# Nanobody designs against a BrnT family toxin

The target was a BrnT family toxin from Alphaproteobacteria.

Target sequence: MDVEYDEDKRRRILAERGLDVALAAEIWEGPHLDFPDMRQDYRENRIVTVGYIGARLAIVVWTERGSRRRVISMRKANEREKRKYAPDLAGRD

Starting nanobody, numbered sequentially along its chain: QVQLVETGGGSVQAGDSLTLSCAASERISRFYFIGWYRQVPGKEREPVAALDPRHGSTNYADSVEGRFTISRDNAKNTMYLRMSSLKPEDTAVYYCAAKGLTSSGRSKYYWGQGTQVTVSS

The predicted pose of the binder on its target:
Amino acid sequence: MDVEYDEDKRRRILAERGLDVALAAEIWEGPHLDFPDMRQDYRENRIVTVGYIGARLAIVVWTERGSRRRVISMRKANEREKRKYAPDLAGRD
Amino acid sequence: QVQLVETGGGSVQAGDSLTLSCAASERISRFYFIGWYRQVPGKEREPVAALDPRHGSTNYADSVEGRFTISRDNAKNTMYLRMSSLKPEDTAVYYCAAKGLTSSGRSKYYWGQGTQVTVSS
């Protein structure tokens, strides 16, 4: 899977949050949840994905760009989000 | 062609409950999410509740969390929104929606016709 992102924003997120947007594809390689962005702020077509990058539960906001996924933002899940979503992702098929 | 058909709208009193249904013409498991949006006249359509059909996981707008419950019945390709403790500010047209990623990487929204919910004080 190919992702794209703003390189300046990648550098800021890496410096500020210790997360590398270039690794965002990992979130779709394992268990993950997809929702519409419930915030009233900005853009139709934004998707929020909850899943793992390494062992960390992360939140990626993205939009479609042809066959690529444009990553808009990426952060670690907070404690409330971990309690809410980690059990769902631990569900076994 | 995906078709979504809402039922269950109507007029109720504040504090009452109401359940909306949305029947889909295709398997709901094919979508990123399925959900409900609402629109108050003069405002933009806003998401209310969504469900990931693969895991059954849910997410809600802050204004309805704790009062509304989204659920599904995969065998009937039907989604539900149970609304309790209704308030006048919940008055809106409610739309069933689904969003899925096509093979080209584009997503597409599919919308129902809308159903009116009116909550009187």

All structures and binding outcomes were estimated by computation, and none was measured.

## 1. T58W/G105R

The starting nanobody, the first reference, could not be placed reliably on the target, so T58 in CDR2 and G105 in CDR3 had no assignable contacts. Once T58W/G105R was introduced, it became a weaker predicted binder. Its placement remained uncertain, leaving no structural explanation.

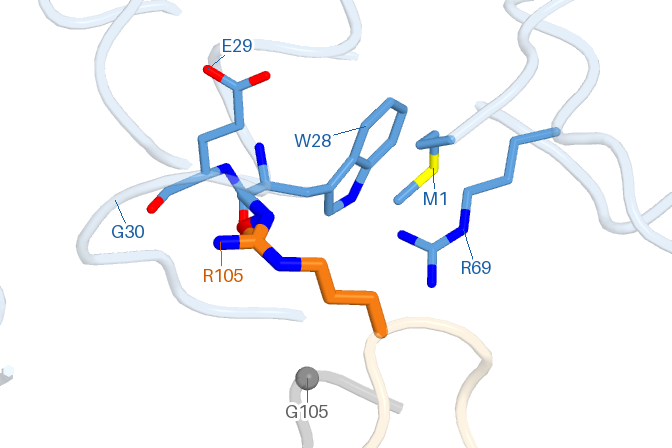
G105R near target W28, E29 and R69, with the old binder laid onto the new pose (old side chain gray, new orange, target residues blue). Here and below, any dashes link polar atoms that lie close in one sampled model; the text goes by what most predictions agree on, which may be fewer bonds.

## 2. D52Y

D52 in CDR2 likewise had no defined partner. Given D52Y, predicted binding dropped. Exchanging the acid for an aromatic ring produced no settled pose, and the starting sequence remained the reference.

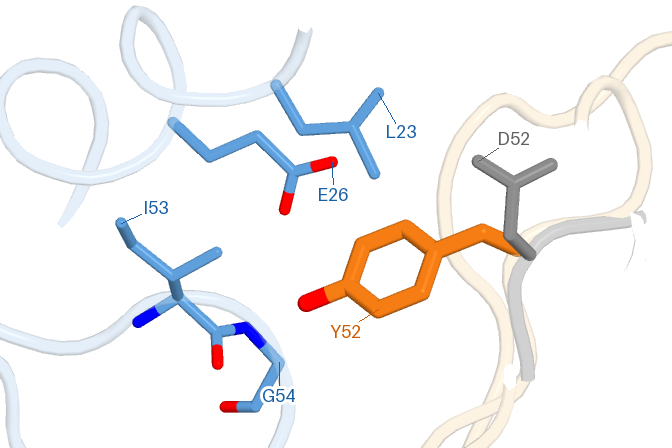
D52Y near target L23, E26 and I53, with the old binder laid onto the new pose.

## 3. H55F/K99F

H55F/K99F replaced two polar residues without known contacts, in CDR2 and CDR3. The predicted outcome was a large improvement, and this design became the reference. A defined interface appeared, with F55 against target L33 and D88, and F99 against target I47 and W62. Both rings probably helped by covering hydrophobic surface, although this design did not separate their contributions.

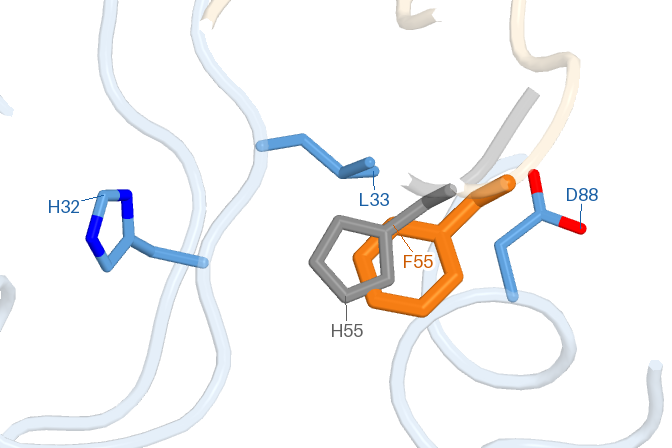
H55F with target H32, L33 and D88.

## 4. Y32I/D52N/T102D

Binder Y32 in CDR1 lay against target H32 and D34, binder D52 met target L33, and T102 in CDR3 had no consistent partner. With Y32I/D52N/T102D, binding was expected to increase, and all three mutations were carried forward.

I32 kept the contact with target D34, N52 grazed target L33 and D34, and D102 remained unengaged. Binder R54 gained a hydrogen bond to the target D93 backbone. Binder S57 and S107 lost hydrogen bonds to target D88 and R69, respectively, and F99 left target W62. Removing a negative charge near target D34 may have helped, but no mutation was tested alone.

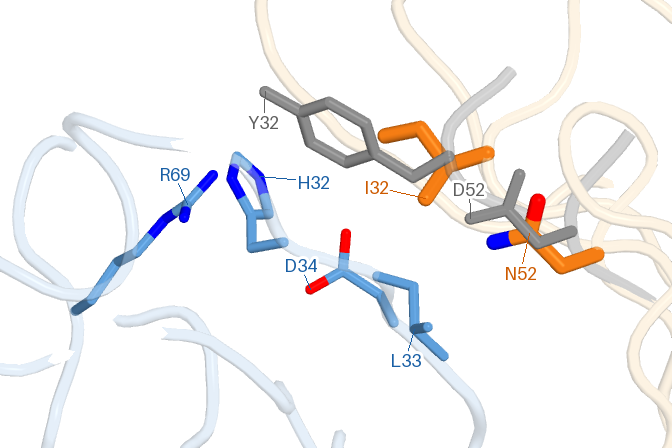
Y32I and D52N with target H32, L33 and D34.

## 5. S57N/N59G/Y109L

In CDR2, S57 brushed target L33 and D88, while N59 rested on target F35 and hydrogen-bonded to target Y85. Y109 in CDR3 contacted target N45. For S57N/N59G/Y109L, predicted binding was sharply down, and design 4 remained the reference.

N57 reached target F35 and hydrogen-bonded to D88, but G59 and L109 made only marginal contacts. Binder T58 and S107 also lost hydrogen bonds, and F55 left target L89. Removing the N59 side chain and the Y109 ring plausibly cost more than N57 supplied.

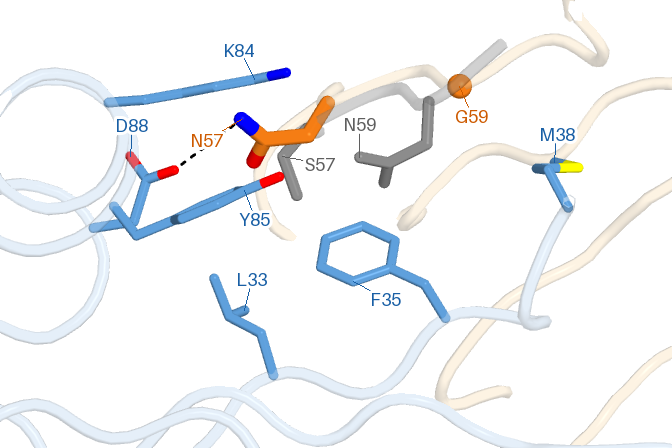
N59G and S57N with target F35, Y85 and D88.

## 6. F33V/F55H/S107G

Binder F33 in CDR1 covered target D34, F35, P36 and I47. F55 touched target L33, D88 and L89, and S107 in CDR3 hydrogen-bonded to target E64. Once F33V/F55H/S107G was introduced, the nanobody became a far weaker predicted binder and was rejected. It no longer had a reliable pose. Replacing two phenylalanines with smaller or more polar residues probably removed much of the hydrophobic contact, though S107G may have contributed.

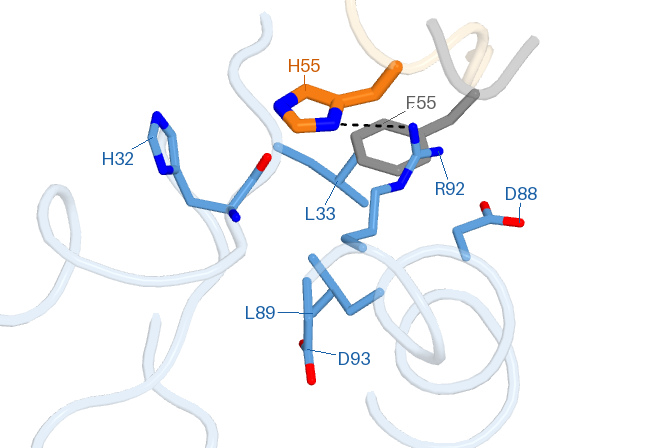
F55H with target L33, D88 and L89.

## 7. A50L/R54Y

In CDR2, A50 sat against target P36, and R54 contacted target D93 and hydrogen-bonded to its backbone. Given A50L/R54Y, predicted binding dropped steeply, and the pair was discarded. The complex could not be modelled with confidence. Leucine may have crowded the proline, or tyrosine may have been a poor substitute for a positive charge beside an acidic residue.

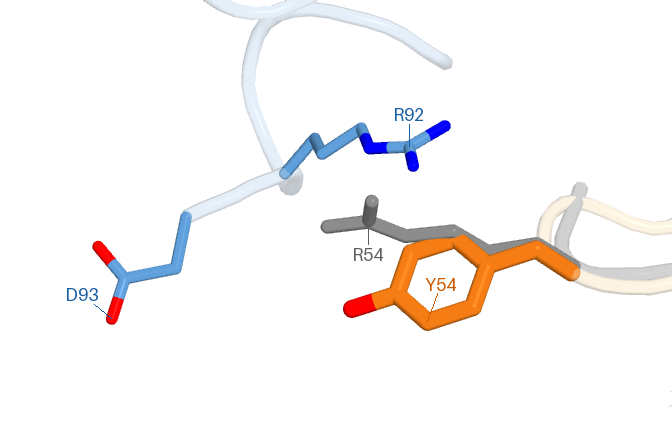
R54Y with target R92 and D93.

## 8. F33M

F33M alone replaced the binder ring that spanned target D34, F35, P36 and I47. The predicted outcome was a large decline, with loss of the defined pose, and F33 was retained. Methionine is hydrophobic but flexible, so the result suggested that this strand surface needed the broad, rigid face of a ring.

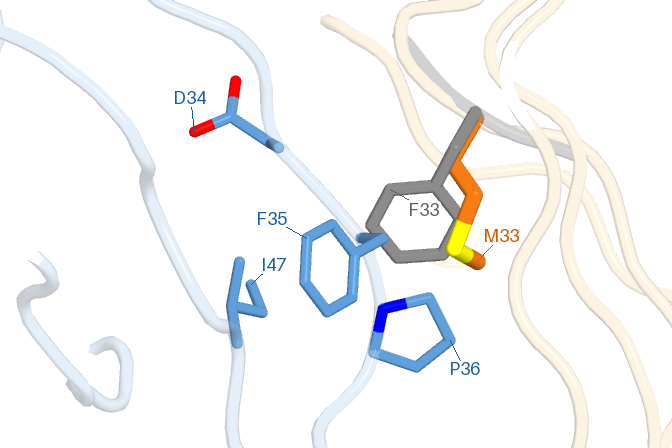
F33M, laid onto the earlier design's pose, with target D34, F35, P36 and I47.

## 9. I32S/A50I/T58N

Binder I32 touched target D34, A50 touched target P36, and the T58 backbone hydrogen-bonded to target K84. With I32S/A50I/T58N, binding was expected to fall far below the reference, which was kept.

S32 gained a hydrogen bond to target D34, as did binder S57 to target D88, and I50 still met P36. However, N58 made no lasting contact, and binder R54 and N59 lost their bonds to target D93 and Y85. As in design 7, extra bulk at position 50 may have displaced CDR2, although neither design isolated it.

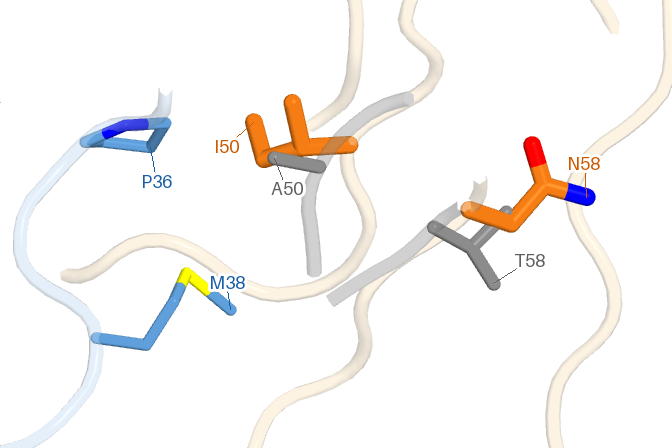
A50I and T58N with target P36 and M38.

## 10. N59F/Y109Q

Binder N59 contacted target F35 and hydrogen-bonded to Y85, while Y109 lay against target N45. For N59F/Y109Q, predicted binding was down, and design 4 stayed the reference.

F59 touched target L33, F35 and Y85 but could not form the hydrogen bond, and Q109 scarcely reached N45. Binder N52 and S57 gained hydrogen bonds, while R54 lost its bond and framework P47 left target P36. The added ring apparently did not offset the losses.

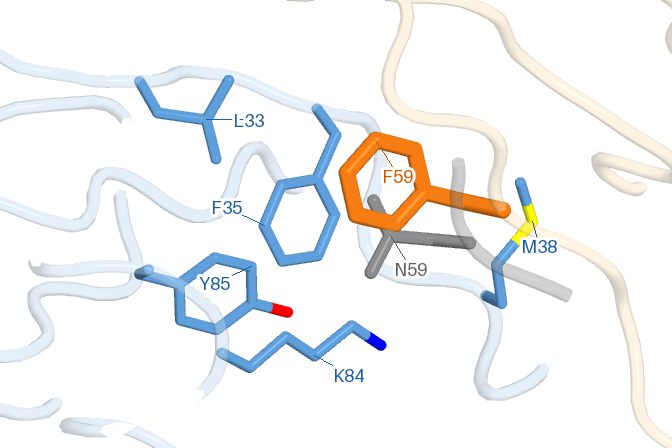
N59F with target L33, F35 and Y85.

## 11. S107L

Binder S107 in CDR3 hydrogen-bonded to target E64. Once S107L was introduced, the nanobody became a tighter predicted binder and the new reference.

L107 lay against target W62 and E64, and its backbone hydrogen-bonded to the backbone of target G66. Binder F99 regained target W62 and reached E64, and R106 met target G66, although framework E44 left target R43. Covering the tryptophan with a nonpolar side chain probably seated CDR3 better than the serine's hydrogen bond had.

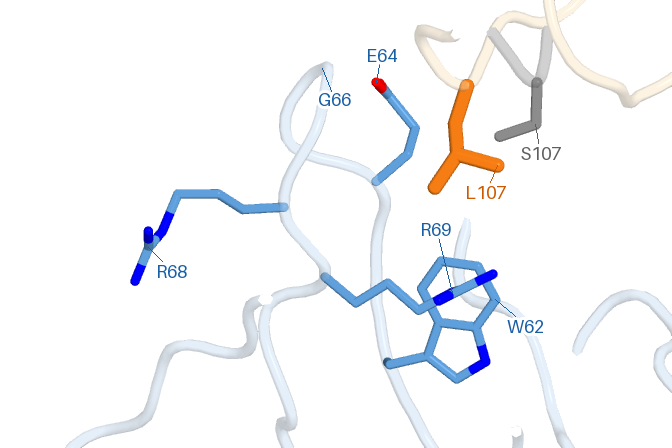
S107L with target W62, E64 and G66.

## 12. F33R/S57G

Binder F33 still covered target D34 to P36 and I47, whereas S57 only skimmed target L33 and D88. Given F33R/S57G, predicted binding dropped greatly, and design 11 remained the reference. No dependable pose survived. Arginine might have paired with target D34, but a charged chain probably suited the otherwise nonpolar patch poorly. The effect of S57G could not be separated.

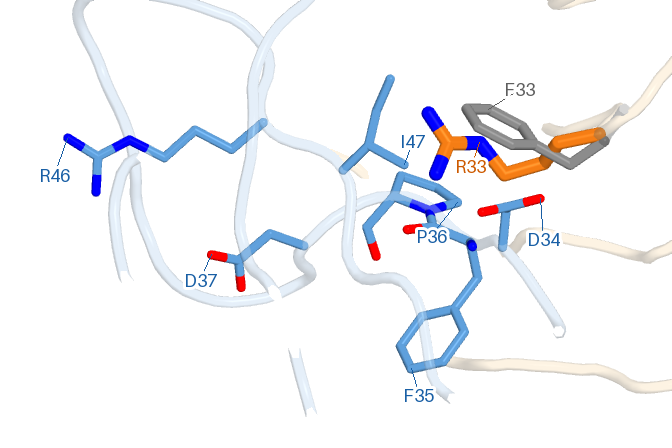
F33R, laid onto the earlier design's pose, with target D34, F35, P36 and I47.

## 13. F99Q

F99Q replaced the CDR3 ring lying on target I47, W62 and E64. The predicted outcome was a large decline, and the mutation was dropped. This change alone left the pose unresolved, suggesting that a polar amide could not replace phenylalanine against the isoleucine and tryptophan.

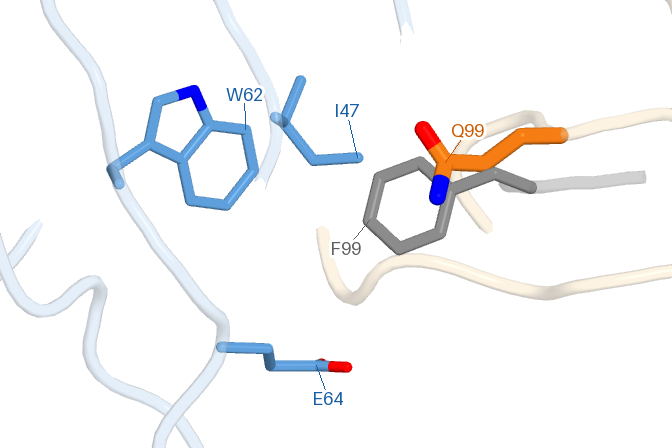
F99Q with target I47, W62 and E64.

## 14. F33L/R54D/F99L

Binder F33 and F99 both touched target I47 and its neighbours, and R54 contacted target D93. With F33L/R54D/F99L, binding was expected to decrease greatly relative to the reference, which stood. The binder again lacked a credible placement. The leucines offered less flat surface, and D54 could have repelled target D93, but their individual effects were unknown.

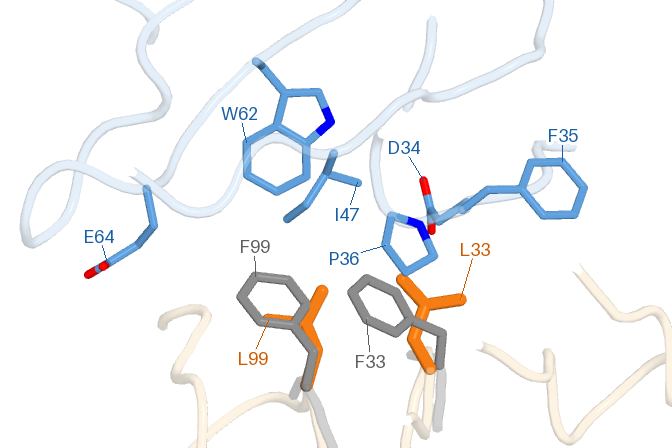
F33L and F99L with target F35, P36, I47 and W62.

## 15. S57N/L107F

Binder S57 lightly touched target L33 and D88, while L107 contacted target W62 and E64 and shared a backbone bond with G66. For S57N/L107F, predicted binding was about flat, so the reference was unchanged.

F107 preserved those interactions and extended to target S67, R68 and R69. N57 hydrogen-bonded to target D88, while binder F55 lost contact with it. Leucine may already have covered the useful surface, or the two mutations may have offset each other.

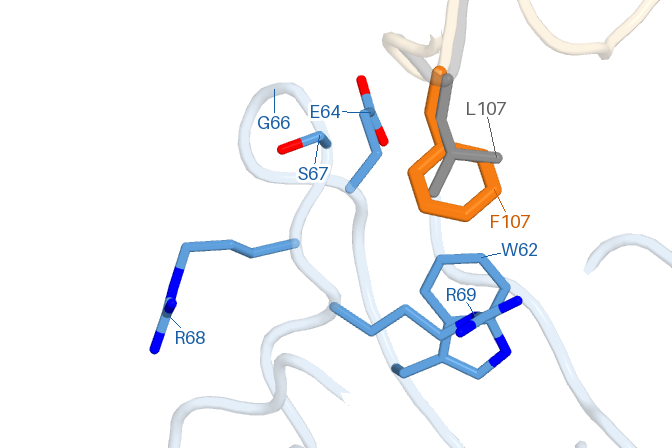
L107F with target W62, E64, G66 and R69.

## 16. F33N

Binder F33 bridged target D34, F35, P36 and I47. Once F33N was introduced, the nanobody became a much weaker predicted binder with no well-defined pose, and it was rejected. Asparagine is both smaller and more polar. Together with F33M, this pointed to a need for ring shape as well as hydrophobicity.

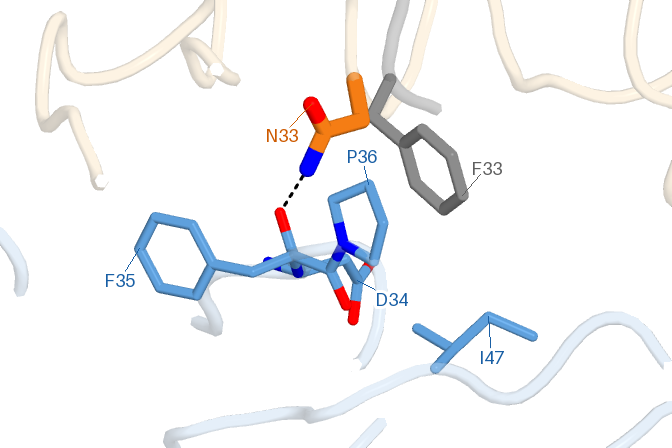
F33N with target D34, F35, P36 and I47.

## 17. I32V/N59Q/Y109F

Binder I32 touched target D34, N59 engaged target F35 and Y85, and Y109 contacted target N45 and E64. Given the conservative set I32V/N59Q/Y109F, predicted binding dropped, and the reference was kept.

V32 and Q59 retained contact with target D34 and F35, respectively, but the hydrogen bond to Y85 disappeared. F109 met target N45 and I47, and binder positions 99, 107 and 109 all lost target E64. Asparagine's length and tyrosine's hydroxyl may each have helped position their loops.

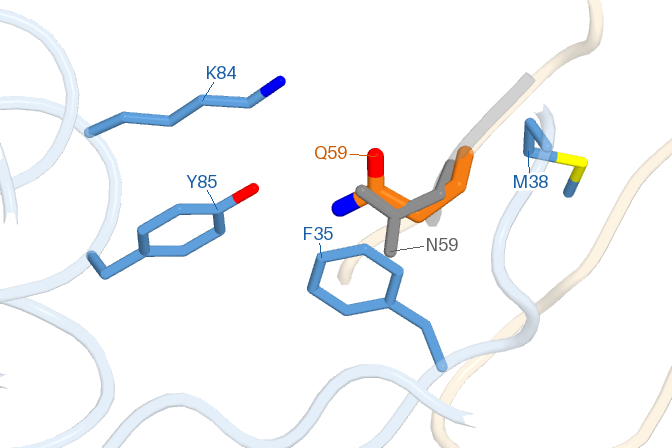
N59Q with target F35 and Y85.

## 18. F55Y/L107N

F55Y/L107N altered the binder ring touching target L33, D88, L89 and R92, and the leucine lying against target W62 and E64. The predicted outcome was a large decline, and neither mutation was kept.

Y55 retained most of its contacts, but N107 made only glancing ones and lost the backbone bond to target G66. Binder F99 left target W62 and E64, and F33 left target I47. The losses clustered around CDR3, suggesting that a polar residue at 107 was the main cause, although F55Y was not tested alone.

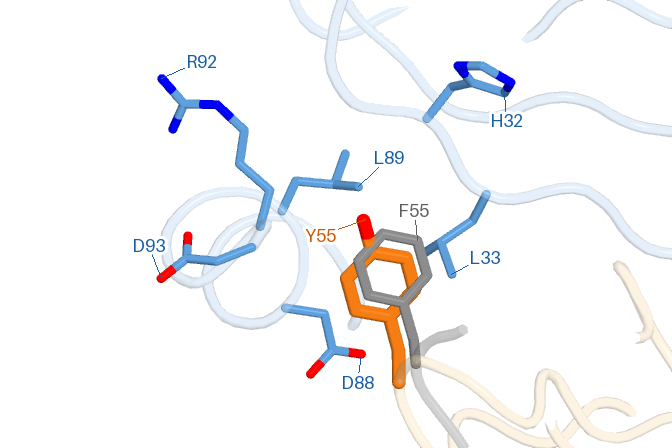
F55Y with target L33, D88, L89 and R92.

## 19. R106T

Binder R106 in CDR3 contacted target G66. With R106T, binding was expected to stay roughly level with the reference, which was retained. T106 made the same contact, suggesting that it required neither arginine's length nor its charge.

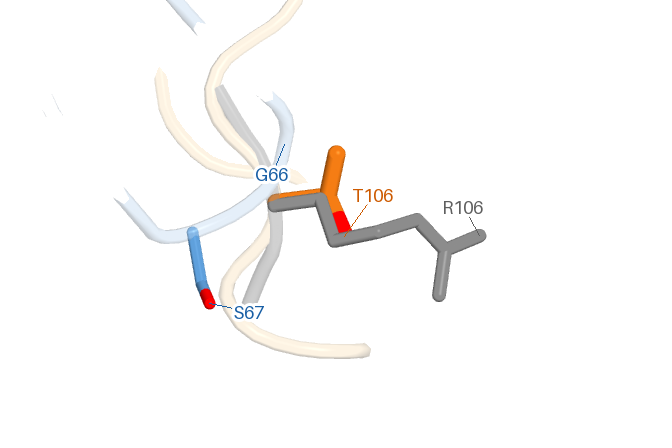
R106T with target G66 and S67.

## The final design and the target's preferences

Design 11 was the best overall, carrying Y32I/D52N/H55F/K99F/T102D/S107L. It had a confidently modelled interface and was predicted to bind far better than the starting nanobody.

Final sequence: QVQLVETGGGSVQAGDSLTLSCAASERISRFIFIGWYRQVPGKEREPVAALNPRFGSTNYADSVEGRFTISRDNAKNTMYLRMSSLKPEDTAVYYCAAFGLDSSGRLKYYWGQGTQVTVSS

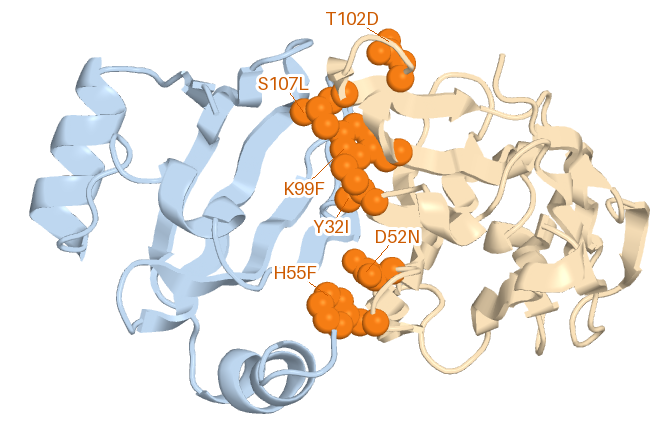
The final complex, with the target pale blue, the binder pale orange and side chains that differ from the start as orange spheres.

The predictions favored hydrophobic coverage of the target's strands, with binder F33 over target D34 to P36 and I47, and F99 over target I47 and W62. Single substitutions at either position abolished the defined pose. Binder 107 favored a large nonpolar residue beside target W62, with leucine sufficient and phenylalanine apparently tolerated. F55, between target L33 and the helix bearing D88 and L89, also appeared important, though it was never changed alone.

With less certainty, the predictions favored a small residue at binder 50 against target P36, R54 beside target D93, N59 bonded to target Y85, and Y109 near target N45 and E64. Position 106 accepted threonine. They argued against shrinking the central rings or trading hydrophobic coverage for polar groups. An added hydrogen bond was no guide by itself, since one from binder 57 to target D88 appeared in several designs that brought no predicted gain.